Engineer: This site on a bacterial ACT domain-containing protein is a sheet rich in isoleucine and bordered by charged residues. How does a 74-residue minibinder cover the greasy middle while accommodating the polar rim?

The target is: MNKNILIVSIKHRNRTAGLFQKSLTKWGCLIKTRIGIHDAVLDKCSDRGLIILELVGKKQDALKMYSEIRKIKDLKVKLVSIS

The starting binder is: DDDFEEALLYLAEAIEELREIFGDKDRDIFLAFALALLKLKLNKKELKDEDYVTLTVKVGGKEYKVEFERNNPQ

The predicted pose of the binder on its target:
């Protein structure tokens, strides 16, 4: 049994948010579960987010997605593979 | 099809790597995620294929919104 999970820490910036969303749309067929965590308070100083993506499909595709997303500026990305 | 329990196990294994990589700034957000998972389990809620669930949890005096969205591409 193979599970691939992408974990993404986002420093909210206009340019970074746009590029990240475009990548999520491109790879949408691989994403089974998306978990988004952010500050519930309307406080501009707390504009950080964490995204956790449960992926399906081949490990090769997960690695391609990981390789693209980690090139985006101001993201911290980790691919976790569990078998 | 109980993917929720499997996701919990995978995230438990990843927790230590996350703490080493993301540093202290992301710690409270990560704890909010873990508490949201625990809250779902204690309330016996399961993610549905076409729905998403939103929970609010409190960590360190701050409230966090945790949004679960299940996509069903297959």
């Amino acid at each position: 049994m193979n599970k691939n999970i992408l974990i993404v820490s986002i420093k909210h910036r206009n340019r970074t948010a746009g590029l990240f969303q475009k990548s999520l749309t491109k790879w949408g067929c691989l994403i089974k579960t998306r978990i988004g965590i952010h500050d519930a308070v309307l406080d501009k100083c707390s504009d950080r987010g964490l995204i956790i993506l449960e992926l399906v499909g081949k490990k090769q595709d997960a690695l391609k997605m990981y390789s693209e997303i980690r090139k985006i500026k101001d993201l911290k990305v980790k691919l976790v593979s569990i078998s | 099809d109980d993917d929720f329990e499997e996701a919990l196990l995978y995230l438990a294994e990843a927790i230590e790597e996350l703490r080493e990589i993301f540093g202290d700034k992301d710690r409270d957000i990560f704890l909010a995620f873990a508490l949201a998972l625990l809250k779902l389990k204690l309330n016996k809620k399961e993610l549905k294929d076409e729905d998403y669930v939103t929970l609010t949890v409190k960590v360190g005096g701050k409230e966090y919104k945790v949004e679960f969205e299940r996509n069903n591409p297959q």

Analyst: It lays two helices on the sheet and pairs its second strand with the target's edge, from K32 to A40. All structures and binding outcomes here are model predictions, not measurements. Each step modifies the baseline, the best design so far.

Engineer: Binder F68 rests on target I35, while E69 and N71 make backbone hydrogen bonds to target R34 and K32. What do F68L, E69Y and N71M do?

Analyst: The modelled interaction gets much weaker, with no reliable placement of the binder. Leucine may cover I35 less well, but the substitutions cannot be separated.

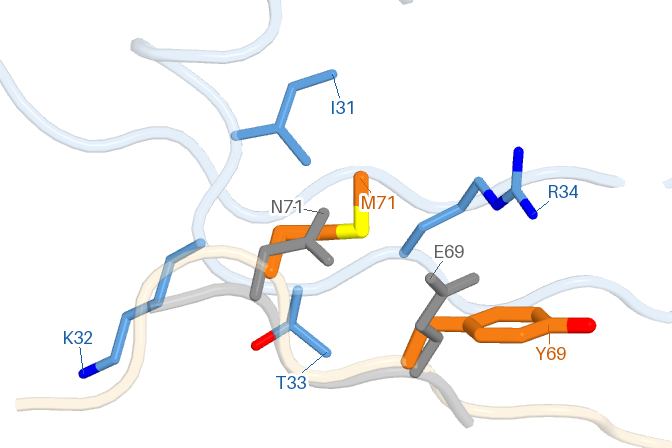
Binder N71M and E69Y near target I31, K32, T33 and R34, with old side chains gray, new ones orange and target residues blue. Only one of the repeated predictions is pictured each time, with dashes for its possible hydrogen bonds; only those that persist from model to model count as bonds in the text.

Engineer: And F22L, F30Y and R70Q? F22 contacts target I7, S9 and K76, F30 meets target L50, and R70 sits near the like-charged target K32.

Analyst: Predicted binding is far weaker, and the pose is uncertain. Any relief of repulsion seems outweighed, perhaps by placing tyrosine's hydroxyl against a nonpolar surface.

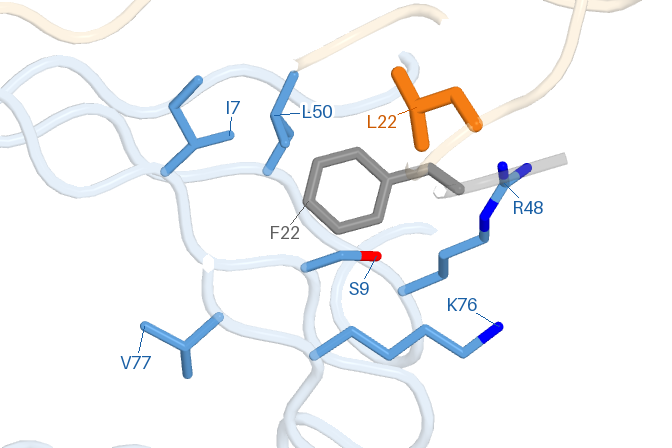
Binder F22L near target I7, S9, L50 and K76.

Engineer: L18 touches target I7, and E67 and E69 pair with the backbone of target G36 and R34. What about L18Q, E67D and E69N?

Analyst: That is computed to be highly unfavorable, leaving no dependable pose. Glutamine may be too polar for I7, and aspartate and asparagine generally suit strands poorly.

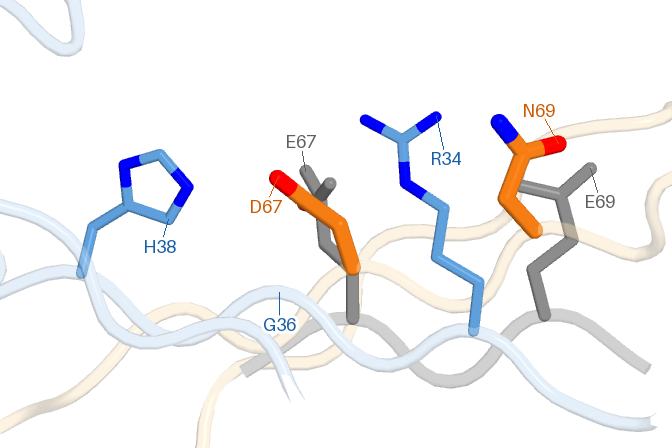
Binder E67D and E69N near target R34, G36 and H38.

Engineer: Next come E17L, F68W and N71F. The old residues respectively graze target K78 and V80, cover I35, and bond to K32.

Analyst: This is expected to be a much weaker binder, without a settled position. The larger rings may crowd the strand pairing.

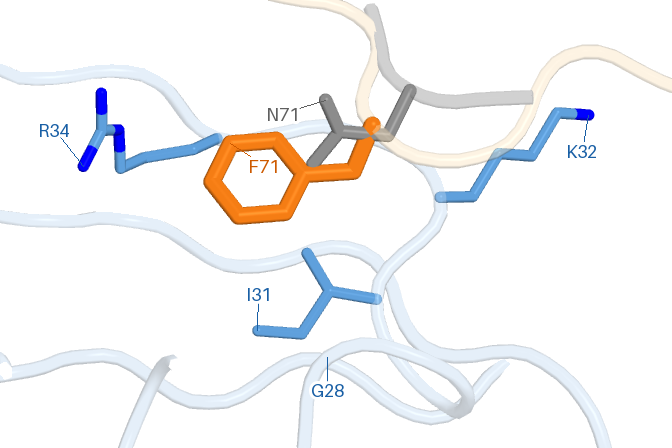
Binder N71F near target I31, K32 and R34.

Engineer: What of A14L, F33W and L47V? A14 brushes target I7, F33 covers target I35, I37 and I52, and binder L47 has no lasting contact.

Analyst: Modelled binding weakens sharply, and no clear pose emerges. Added bulk over the sheet is one possible cause.

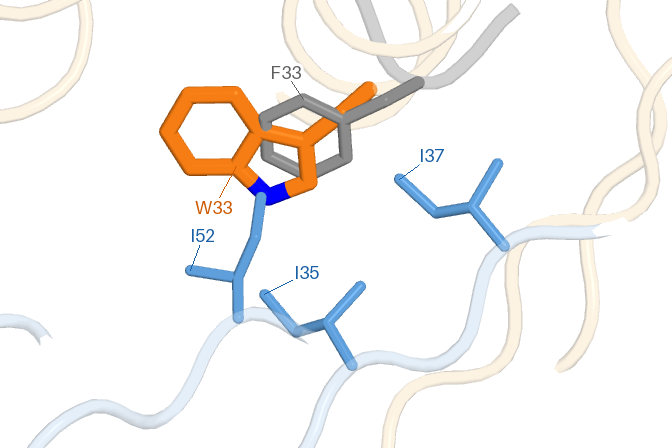
Binder F33W near target I35, I37 and I52.

Engineer: I29 lies against target I37, R48 and L50, while E63 and N71 bond to the backbone of target A40 and K32. How do I29L, E63A and N71H fare?

Analyst: The design is predicted to bind more tightly and becomes the baseline. L29 adds target H38 and G49, H71 leans on target I31 and K32, and both backbone bonds survive. Leucine's shape may fit better, though histidine could also contribute.

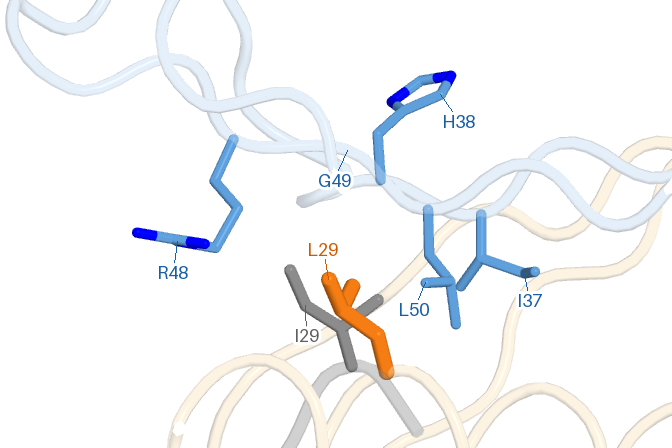
Binder I29L near target I37, H38, R48, G49 and L50.

Engineer: Then A7L, E13A and A14I? A7 skims target I5 and I82, and the other two now lack steady contacts.

Analyst: These are computed to be favorable and carry forward. None touches the target consistently, so their contacts do not explain the gain, although binder K65 acquires a salt bridge to target D43.

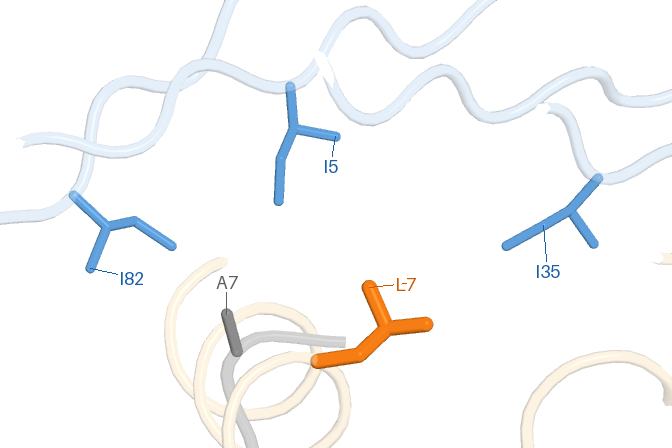
Binder A7L near target I5, I35 and I82.

Engineer: Consider I21V, F22H and Y64A. I21 grazes target K76 and K78, F22 contacts those plus I7 and S9, and Y64 meets target H38.

Analyst: The modelled interaction gets far weaker, with no trustworthy pose. Smaller or more polar side chains probably sacrifice nonpolar coverage.

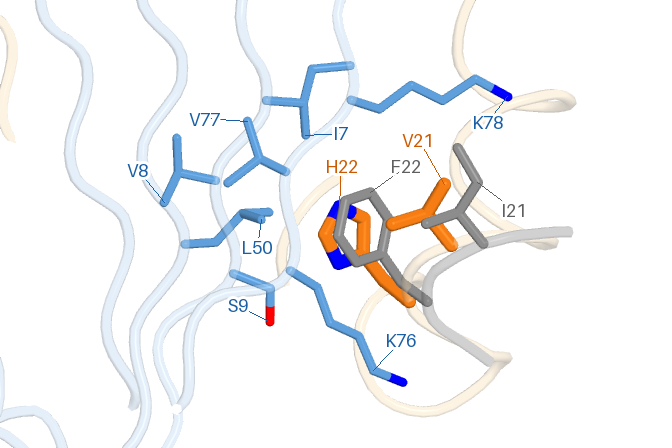
Binder F22H and I21V near target I7, S9, K76 and K78.

Engineer: Y10 touches target I82, L29 spans target I37, R48, G49 and L50, and F33 covers its three target isoleucines. What follows from Y10D, L29K and F33W?

Analyst: The variant is predicted to bind more weakly. D10 and W33 keep those contacts, but K29 retains only I37 and L50, and binder D26 loses its salt bridge to target R48. Lysine's positive charge may be unwelcome beside that arginine.

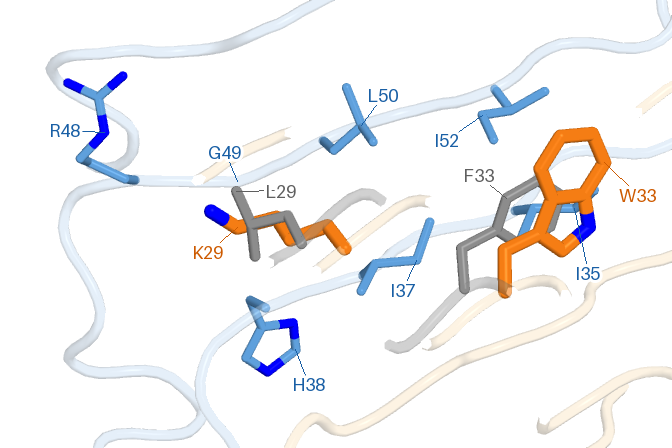
Binder L29K and F33W near target I35, I37, R48, L50 and I52.

Engineer: How about L29V, Y64N and E69Q? L29 occupies that same patch, Y64 meets target H38, and E69 pairs with target R34.

Analyst: A much weaker binder is expected, and its placement is unresolved. Valine and asparagine may be too short to preserve the packing.

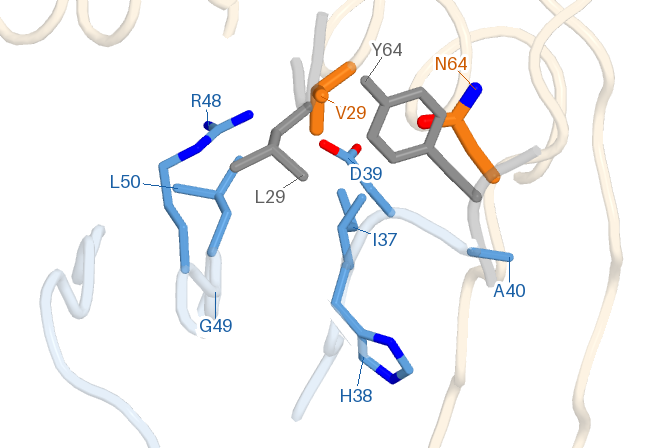
Binder L29V and Y64N near target I37, H38, R48 and L50.

Engineer: And F33W, Y64Q and F68Y, where the old rings touch the target's isoleucine cluster, H38 and I35, respectively?

Analyst: The set is computed to be strongly unfavorable, with no convincing pose. Each adds polar atoms, which may be costly to bury here.

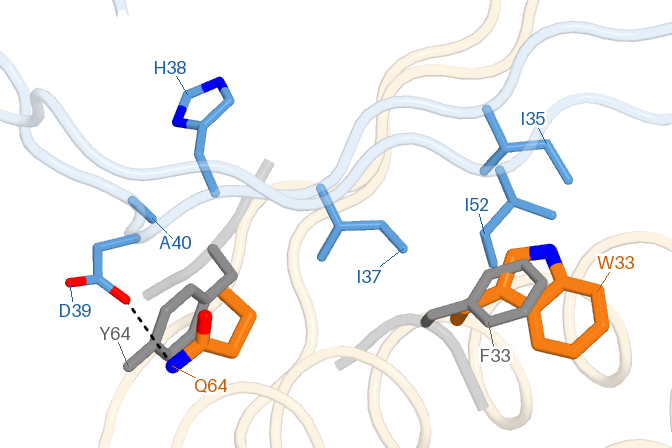
Binder F33W and Y64Q near target I35, I37, H38 and I52.

Engineer: F22 still contacts target I7, S9, K76 and K78, A63 bonds to target A40, and Y64 meets target H38. What about F22L, A63T and Y64F?

Analyst: The modelled interaction gets stronger, giving a new baseline. L22 shifts to target L50, T63 adds packing against A40, and F64 reaches target I37, H38 and D39. Keeping the ring without its hydroxyl may suit this edge. F22L also appears in the second step's loss, so one combination cannot settle a substitution's worth.

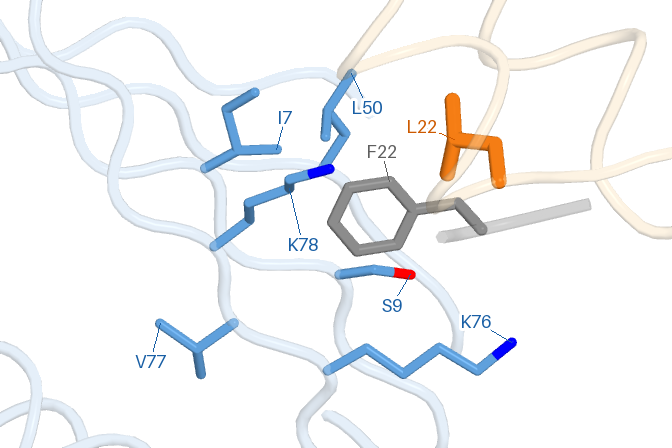
Binder F22L near target I7, S9, L50, K76 and K78.

Engineer: Next are Y10I, L18V and H71N. Y10 contacts target K3 and I82, L18 touches target I7 and L50, and H71 bonds to target K32.

Analyst: Tighter binding is predicted, and all three join the baseline. I10 adds target M1, I5 and E54, while V18 and the restored N71 keep their partners. Broader packing at position 10 is a plausible reason.

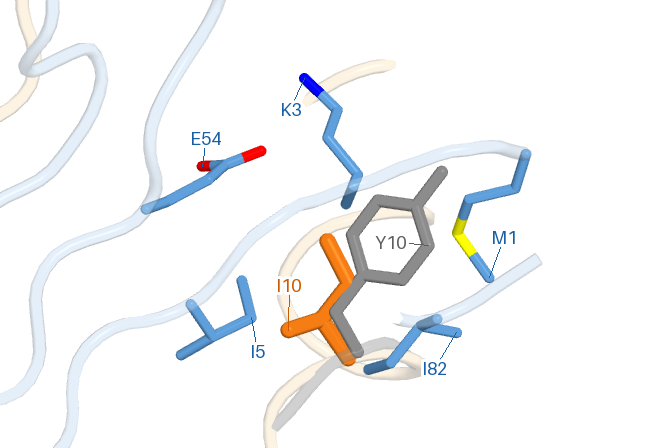
Binder Y10I near target M1, K3, I5, E54 and I82.

Engineer: F68 now covers target T33 and I35, R70 touches target T33, and Q74 has no steady partner. What do F68W, R70Q and Q74E do?

Analyst: This is expected to be a weaker binder. W68 keeps both contacts, Q70 only grazes target K32 and T33, and E74 stays free. Binder E6 and I10 lose target M1, so packing may loosen in two places.

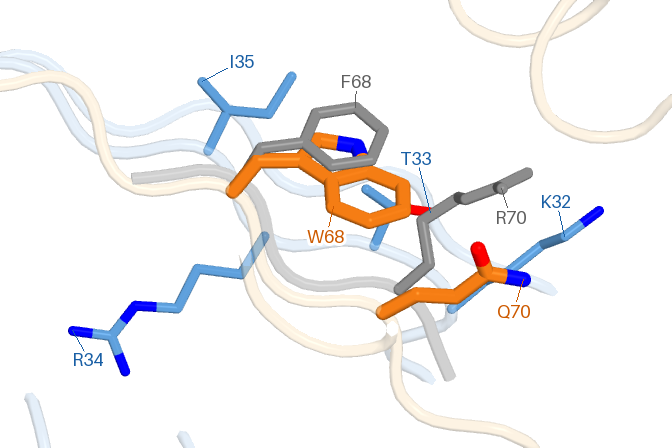
Binder F68W and R70Q near target K32, T33, R34 and I35.

Engineer: And A13G, A36R and R70Y? The alanines lightly touch target I82 and I37, and R70 rests on target T33.

Analyst: Predicted binding falls steeply, leaving no reliable pose. Glycine may destabilize the helix, and arginine may bring charge onto the nonpolar sheet.

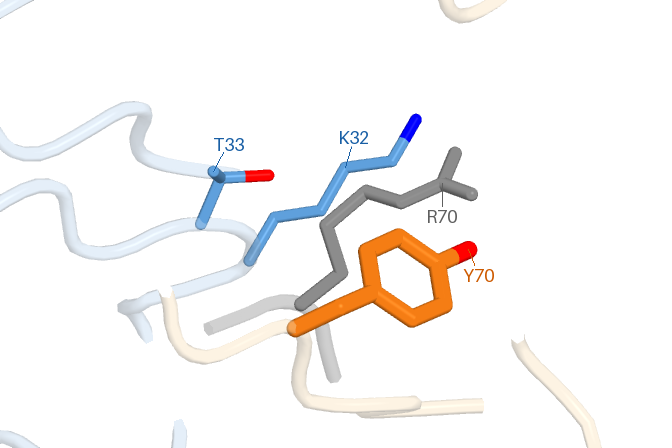
Binder R70Y near target K32 and T33.

Engineer: What about K48L, R70F and Q74N? Only R70 has a steady partner, target T33.

Analyst: The modelled interaction is about the same, so the baseline stays. F70 keeps T33 and the others remain unengaged, suggesting that this contact does not require arginine.

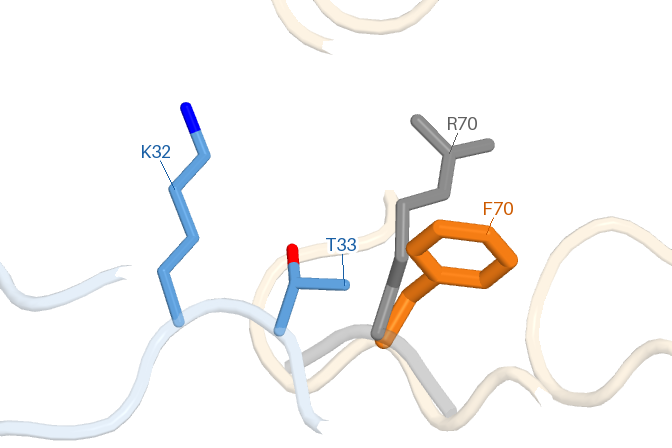
Binder R70F near target K32 and T33.

Engineer: Then K65R, R70F and P73N? K65 packs against target H38 and bonds to its backbone, R70 meets target T33, and P73 has no lasting contact.

Analyst: Predicted binding is essentially unchanged, and the baseline holds. R65 and F70 preserve those contacts, and N73 makes none. Backbone pairing probably tolerates the conservative swap at 65.

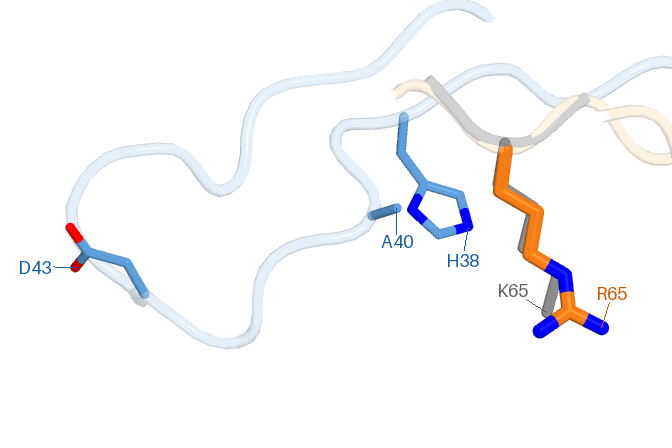
Binder K65R near target H38, A40 and D43.

Engineer: Which design is best overall?

Analyst: The one from step thirteen, predicted to bind far more tightly than the start, with a confidently modelled interface. It carries A7L, Y10I, E13A, A14I, L18V, F22L, I29L, E63T and Y64F.

Its sequence is: DDDFEELLLILAAIIEEVREILGDKDRDLFLAFALALLKLKLNKKELKDEDYVTLTVKVGGKTFKVEFERNNPQ

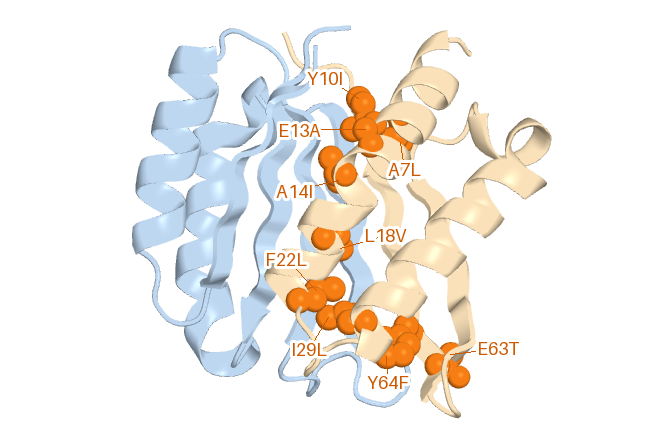
The final complex, with the target pale blue, the binder pale orange and side chains that differ from the start as orange spheres.

Engineer: So what does this target want?

Analyst: The predictions favor backbone pairing from binder positions 63, 65, 67, 69 and 71 to the target's edge, with phenylalanines at 33, 64 and 68 covering the area around target I35 and I37. They favor aliphatic side chains at binder 10, 14, 18, 21, 22 and 29 over the face bearing target I5, I7 and L50. At the rim, binder acids at 3, 20, 26 and 28 meet target K32, K78 and R48.

Because the substitutions come in groups, individual preferences remain inferences. Still, the predictions argue against tryptophan at binder 33, replacing F68 or E69, small or polar replacements for the ring at 64, and lysine or valine at 29.